Interviewer: The target is a LytTR family DNA-binding domain-containing protein, or one domain of it: MSTLEIIAKLTSTFVQTHTSFIINMEHIREIGKNYVRLSNCENIIELPISRKFKTDALTKILMRKRDLF

The starting binder is a nanobody, numbered sequentially rather than by an antibody scheme: QVQLVESGGGLVQPGGSLRLSCAASGFTGYIDLSAWFRQAPGKEREGVSWLDSDDGSTTYVDSVKDRFTISRHNANNTVYLQMNMLKPEDTAIYYCAAFITYGSGDGAPGEFYWGQGTQVTVSS

Co-folded model of the target and the binder:
Amino acid sequence: MSTLEIIAKLTSTFVQTHTSFIINMEHIREIGKNYVRLSNCENIIELPISRKFKTDALTKILMRKRDLF
Amino acid sequence: QVQLVESGGGLVQPGGSLRLSCAASGFTGYIDLSAWFRQAPGKEREGVSWLDSDDGSTTYVDSVKDRFTISRHNANNTVYLQMNMLKPEDTAIYYCAAFITYGSGDGAPGEFYWGQGTQVTVSS
């Protein structure tokens, strides 16, 4: 796997939802108005989505899930 | 069942205008974020405009700024995209999308929905 392929995979997998949080979209279990819930093996972690990052984060998650509907 | 139905597409000359509508129905929740996307032949789907219902803010991709306007009419859950000064490069299938939340307050879960798309063709 080339360096460019690794970088592209990382940028397509992660999204910033908050000043303090960058999440792995592969682990999303639920999305709410101001939060995202992630699975981490046997645990579920709820992290905030701040207003500053809301539109960009929701757009990336929507595009990744793309045609689920 | 939730449905987003786009309308208003068509064939128009460069410099012309079209108004797209996205009517949302079949839900009991709240439309938290509304968006328009487009996909031209052979290209990836791209975001065009966004409307956040909490604060009323609007966002546009640079290529349509000052030409397109997203708006919402409160009474009928309809989101519009007014497209002015159309160019051939605006030719695409336009999709509306929405993030709809169910429940009240910050703990409300939500889901994403897509419409089926409406064709816009701008030909010289």

Where do they meet?

Designer: Along a helical stretch of the target, Arg51 to Arg66, and the neighboring strand and loop residues Glu30 to Tyr35. The binder's Phe37, Phe112 and Trp114 cover a hydrophobic patch around target Leu62, while its aspartates pair with target Lys33, Arg51 and Lys54. All structures and binding effects here are computed rather than measured, and may be mistaken.

Interviewer: The starting design is the first parent. What do Leu33Pro, Ala97Pro, Ala108Gly and Gly110Asp do to it?

Designer: They bring a large predicted loss, with no reliable pose. In the parent, Leu33 rests on target Leu58, Ala97 grazes target Leu62, and Ala108 and Gly110 form backbone hydrogen bonds with target Lys33 and Ile31. Prolines and glycine swaps could disturb that backbone geometry.

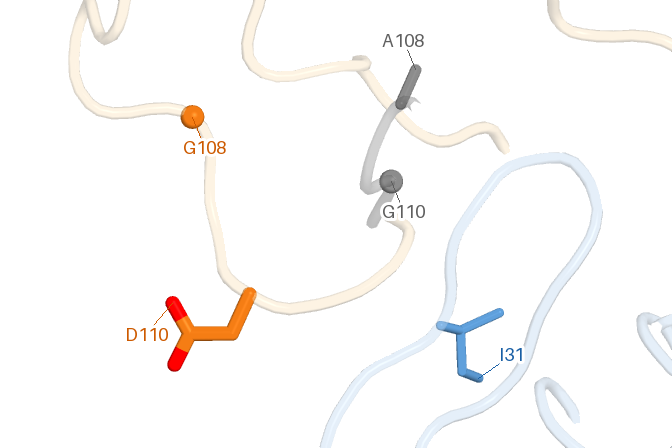
Ala108Gly and Gly110Asp near target Ile31, overlaid on the parent's pose, with old side chains gray, new ones orange and target residues blue. These views use one predicted model apiece and draw its polar contacts as dashes; the description keeps to bonds found in a majority of the models.

Interviewer: And Gly110Phe with Phe112Ile?

Designer: The modelled interaction gets much weaker, and the binder cannot be placed with confidence. The parent's Phe112 touches target Ile31, Leu58, Ile61 and Leu62. Isoleucine may fit there poorly, or a ring at 110 may crowd the backbone pairing with target Ile31.

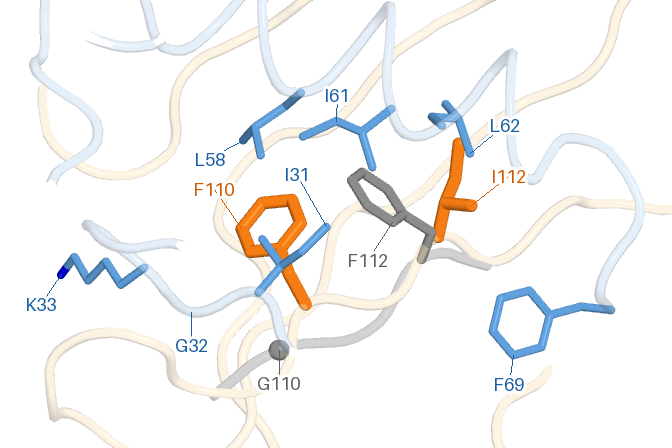
Gly110Phe and Phe112Ile near target Ile31, Leu58 and Leu62, overlaid on the parent's pose.

Interviewer: What about Thr101Lys and Pro109Ser?

Designer: That is a predicted loss, again with an uncertain pose. Thr101 lies against target Lys33, so lysine might be repelled. Pro109 only brushes the target around Glu30, but may stiffen CDR3.

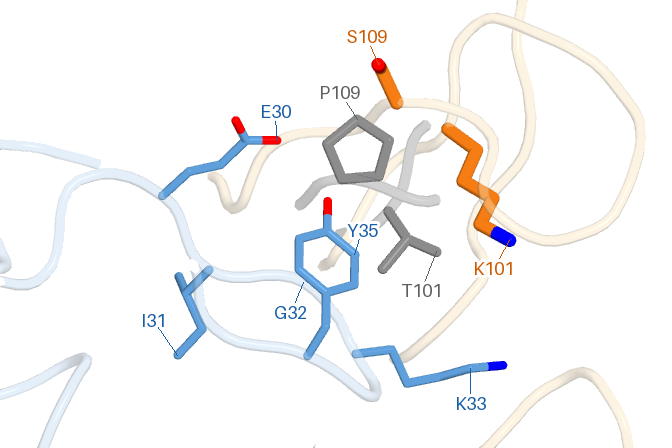
Thr101Lys and Pro109Ser beside target Glu30, Lys33 and Tyr35.

Interviewer: How do Leu33Trp and Glu111Asp fare?

Designer: The variant is predicted to bind more tightly and becomes the parent. Trp33 keeps leucine's contact with target Leu58 and also reaches target Leu62. Asp111 forms a salt bridge with target Lys65, where glutamate has no lasting partner. Either could outweigh the contacts lost elsewhere, including binder Asp54's bridge to target Lys54.

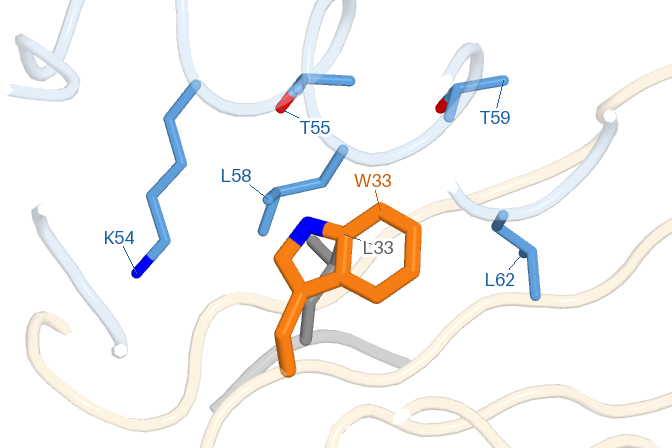
Leu33Trp beside target Thr55, Leu58 and Leu62.

Interviewer: From that parent, Trp50Tyr and Phe99Gln?

Designer: By the model, it is far less likely to bind, and no dependable pose emerges. Trp50 leans on target Thr55 and hydrogen-bonds to target Thr59, while Phe99 covers target Ile31 and Gly32. Both replacements offer less nonpolar surface, which may matter.

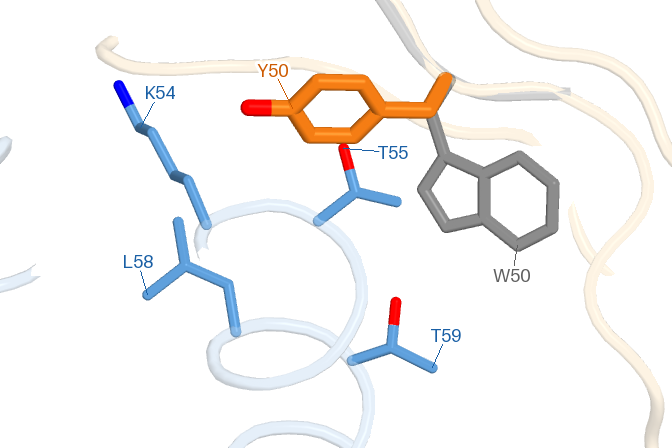
Trp50Tyr near target Thr55 and Thr59, overlaid on the parent's pose.

Interviewer: Take Trp50His, Phe99Met, Asp106Tyr and Phe112Trp.

Designer: The predicted loss is large and the pose unresolved. Besides changing those same two rings, this removes the charge Asp106 pairs with target Lys33 and adds bulk where Phe112 meets the hydrophobic patch. Their effects cannot be separated.

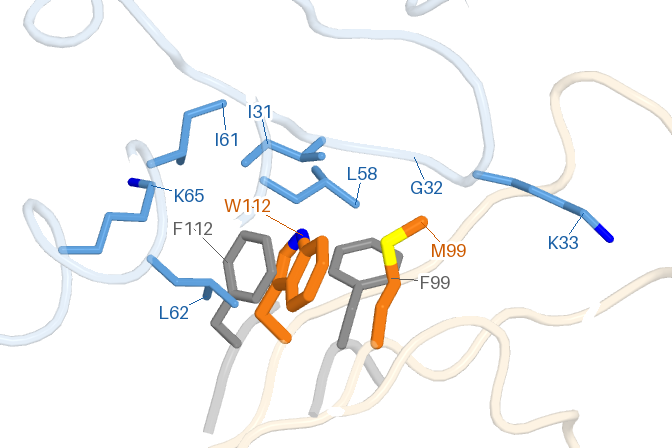
Phe99Met and Phe112Trp beside target Ile31, Leu58 and Leu62.

Interviewer: What happens with Asp55Trp and Ser57Ile?

Designer: The modelled interaction gets stronger, and both carry forward. Asp55's salt bridge with target Arg51 goes, but Trp55 lies against that arginine, and Ile57 joins it where serine has no stable contact. Arginine's flat head and aliphatic stem can suit such partners. Binder Trp33 also picks up target Thr59.

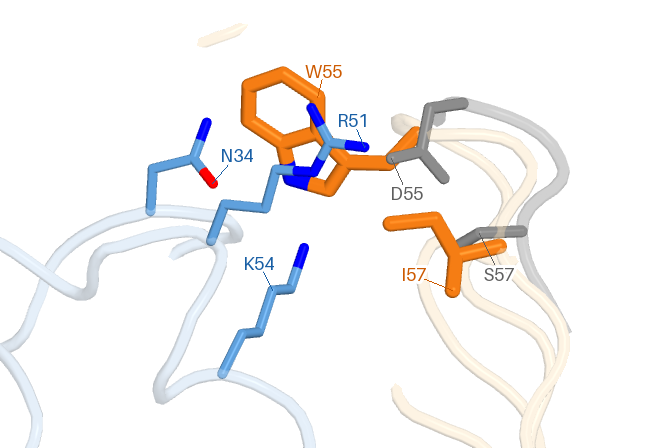
Asp55Trp and Ser57Ile beside target Arg51 and Lys54.

Interviewer: The next round has Asp54Asn, Trp55Phe, Asp106Ile and Gly107Phe.

Designer: It is predicted to bind much more weakly, in a different pose. Asp54 and Asp106 lose their bridges to target Lys33, Trp55's contact with target Arg51 goes, and so does Gly107's backbone bond to target Tyr35. The new residues settle around target Phe14, Phe21, Ile22 and His27. Trading charges for hydrophobic groups may remove what steers the binder to its site.

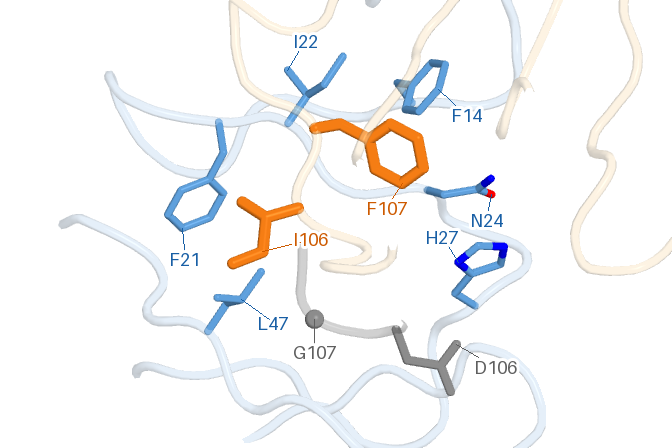
Asp106Ile and Gly107Phe near target Phe14, Phe21 and Ile22, with the parent overlaid on the variant's pose.

Interviewer: And Phe99Ile with Gly107Asp?

Designer: A large predicted loss. Ile99 touches target Leu58 instead of Ile31 and Gly32, and Asp107 merely skims target Tyr35, without glycine's hydrogen bond. New contacts from binder Thr101 and Asp106 apparently cannot compensate.

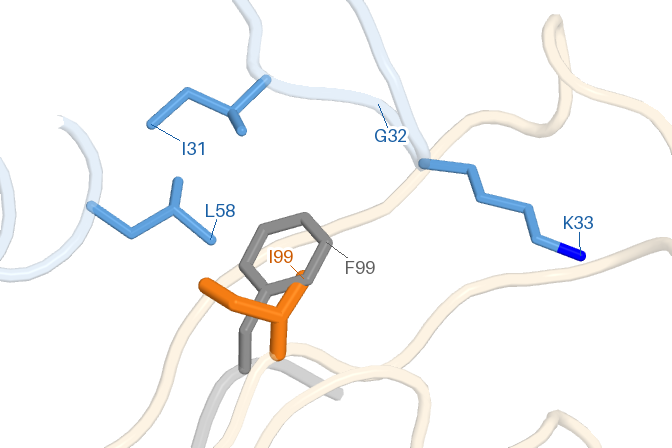
Phe99Ile beside target Ile31, Gly32 and Leu58.

Interviewer: Suppose Phe99Ile comes with Asp106Pro, Gly107Tyr and Pro109Ser.

Designer: The modelled interaction is again far weaker. Ile99 makes the same shift, Pro106 cannot bridge to target Lys33, and Tyr107 finds no steady partner. Ser109 keeps proline's contact with target Glu30. Both isoleucine variants uncover the target's strand, suggesting that a flat ring suits it better.

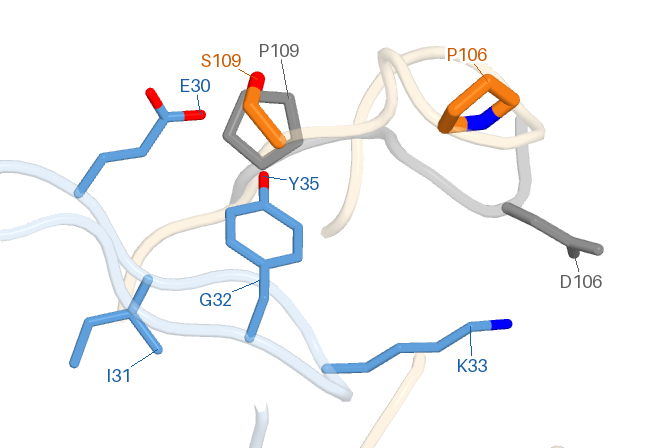
Asp106Pro and Pro109Ser near target Glu30, Lys33 and Tyr35.

Interviewer: What of Asp52His and Phe112Leu?

Designer: That pair is much less likely to bind, by the model, and yields no trustworthy pose. Histidine removes the negative charge that Asp52 pairs with target Lys54. Leucine is smaller than Phe112 but still suits a hydrophobic patch, so the lost charge is a plausible suspect.

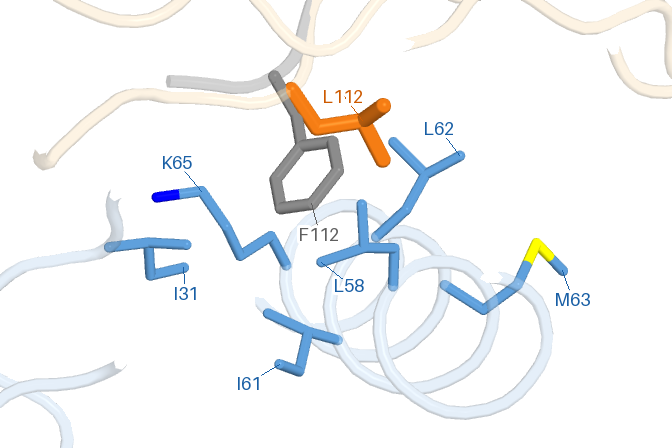
Phe112Leu near target Leu58, Ile61 and Leu62, overlaid on the parent's pose.

Interviewer: Then Phe99Asp and Ala108His?

Designer: They give a steep predicted loss, leaving the placement uncertain. Aspartate puts a charge where the ring covers target Ile31 and Gly32, which is probably costly. Ala108 only lightly touches target Gly32, Lys33 and Tyr35 in this parent, and histidine might crowd them.

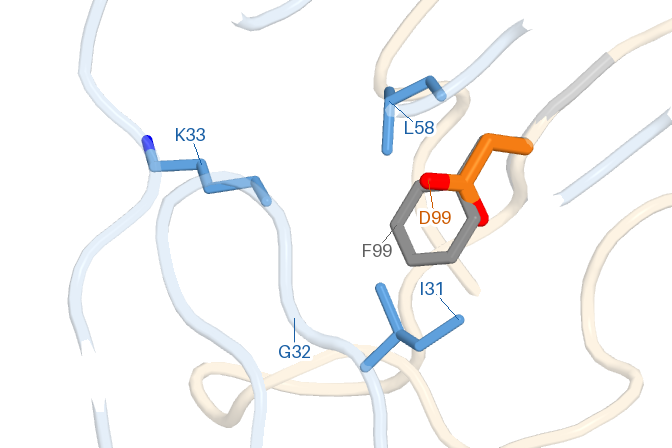
Phe99Asp near target Ile31 and Gly32, overlaid on the parent's pose.

Interviewer: Consider Tyr30His, Asp32Lys, Asp52Asn and Asp106Thr.

Designer: This variant is predicted to bind far more weakly and has no convincing pose. Tyr30 has no regular contact, but Asp32 and Asp52 bridge to target Lys54, and Asp106 to target Lys33. Removing those acids and adding a lysine likely turns attraction into repulsion.

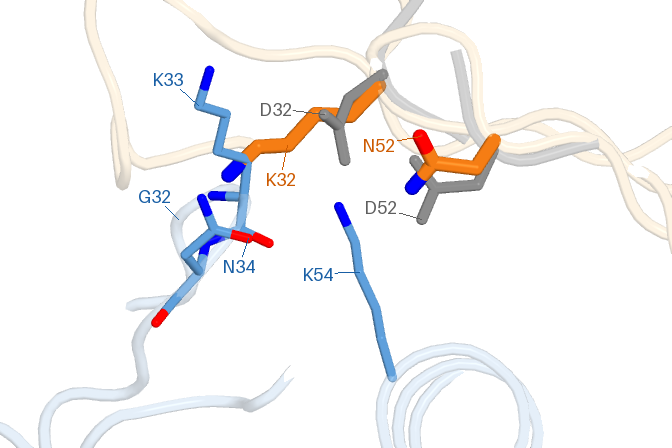
Asp32Lys and Asp52Asn near target Lys33 and Lys54, overlaid on the parent's pose.

Interviewer: How about Asp52Glu, Gly103Ser, Gly105Ser and Phe112Leu?

Designer: A predicted gain, and all four enter the parent. Glu52 stays acidic but exchanges the bridge to target Lys54 for a hydrogen bond to target Thr55. Leu112 lets go of target Ile31, keeps Leu58, Ile61 and Leu62, and adds a backbone hydrogen bond to target Lys65. Ser103 makes no steady contact, and Ser105 just grazes target Lys33.

Elsewhere, binder Asp32 gains a bridge to target Lys33, Trp33 bonds to target Thr55, and Phe99 regains target Leu58, though Gly107's bond to target Tyr35 goes. No mutation can take sole credit, but leucine is evidently tolerated at 112, which points toward His52 in the earlier pairing.

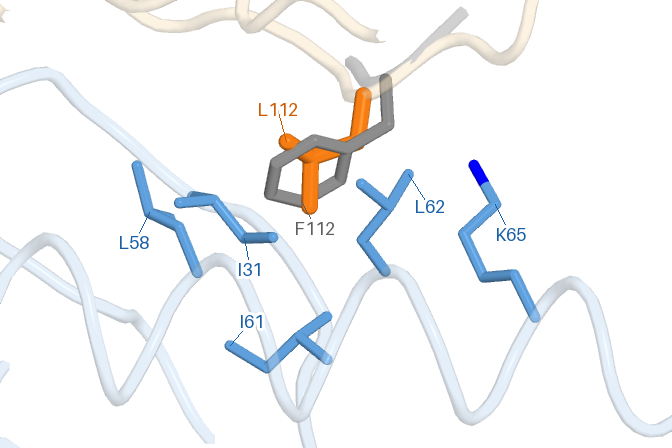
Phe112Leu beside target Leu58, Ile61, Leu62 and Lys65.

Interviewer: On that parent, Asp32Glu and Glu52Ser?

Designer: The modelled interaction weakens sharply, with no settled pose. Asp32 bridges to both target Lys33 and Lys54, and longer glutamate may miss that geometry. Serine at 52 drops a charge and may not reach target Thr55.

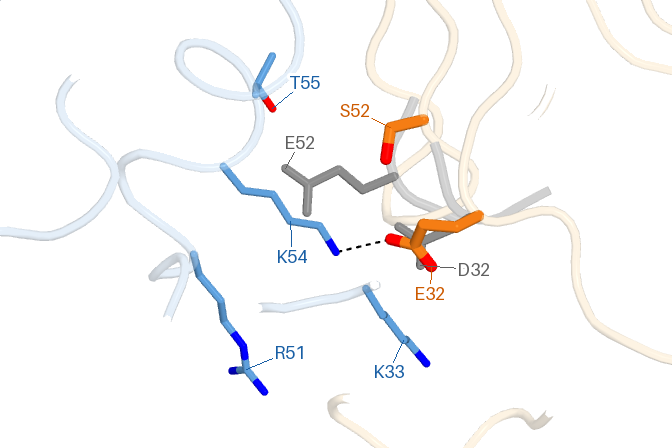
Asp32Glu and Glu52Ser beside target Lys33, Lys54 and Thr55.

Interviewer: And Trp55Asp with Ile57Thr?

Designer: Predicted binding is about the same, so the parent stays. Trp55 and Ile57 only brush target Arg51 in this parent, whereas Asp55 forms a salt bridge with it and Thr57 a hydrogen bond. Other contacts come and go, including the loss of binder Glu52's bond to target Thr55. The arginine seems to accept either polar or nonpolar partners.

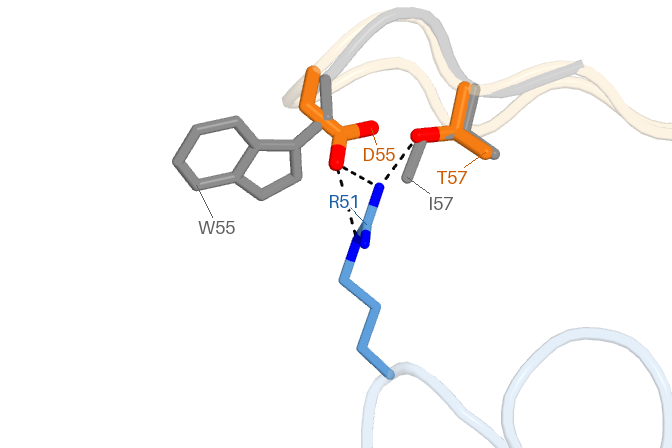
Trp55Asp and Ile57Thr beside target Arg51.

Interviewer: What follows from Asp32Gly and Tyr113Leu?

Designer: By the model, the variant is much less likely to bind, and its pose is unreliable. Glycine cannot make Asp32's bridges to target Lys33 and Lys54. Tyr113 hardly meets target Leu62, so the missing acid seems the likelier cause, though the tyrosine could support the loop.

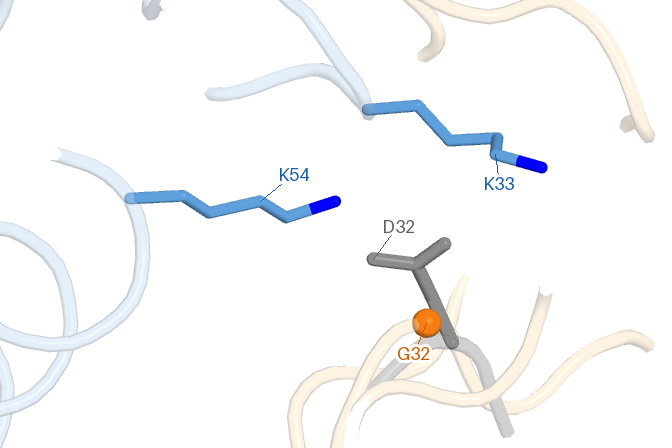
Asp32Gly near target Lys33 and Lys54, overlaid on the parent's pose.

Interviewer: What about Ser103Trp and Gly107Lys?

Designer: The modelled interaction is essentially unchanged, and neither is kept. Position 103 stays clear of steady contact. Lys107 makes a backbone hydrogen bond to target Tyr35, which glycine only skims here, while binder Asp32 and Ser104 lose their bonds to target Lys33. These changes may cancel, and position 107 can evidently hold a long side chain.

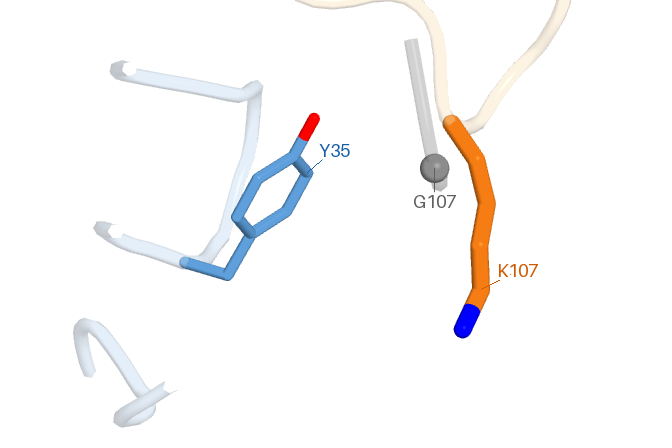
Gly107Lys beside target Tyr35.

Interviewer: Which design comes out best overall?

Designer: The one carrying Leu33Trp, Asp52Glu, Asp55Trp, Ser57Ile, Gly103Ser, Gly105Ser, Glu111Asp and Phe112Leu. It shows a large predicted gain over the start, with a confidently modelled interface: QVQLVESGGGLVQPGGSLRLSCAASGFTGYIDWSAWFRQAPGKEREGVSWLESDWGITTYVDSVKDRFTISRHNANNTVYLQMNMLKPEDTAIYYCAAFITYSSSDGAPGDLYWGQGTQVTVSS

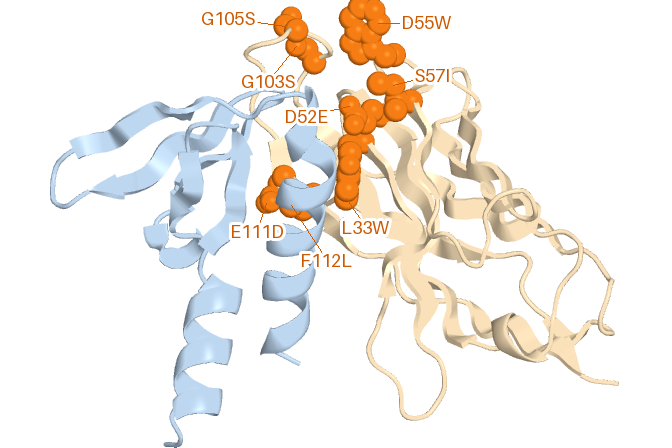
The whole final complex, target pale blue and binder pale orange, with side chains that differ from the start as orange spheres.

Interviewer: So what does this target want from a binder?

Designer: The predictions favor hydrophobic cover over target Leu58, Ile61, Leu62 and Met63, shared among binder Trp33, Phe37, Leu112 and Trp114. They favor keeping Trp50 at target Thr55 and Thr59, and Phe99 over target Ile31 and Gly32. Around that core they favor acids: Asp32 and Asp54 at the target's Lys33 and Lys54 cluster, Glu52 nearby at target Thr55, and Asp111 at target Lys65. Small residues at binder positions 108 and 110 appear to suit the backbone pairing with target Lys33 and Ile31, while 55, 57 and 103 look more permissive.

Since mutations always come in groups, each preference is an inference. Still, the predictions argue against stripping the acids at 32 and 52, placing positive charge near the target's lysines, replacing the rings at 50 and 99, or crowding CDR3 where it meets the target's strand.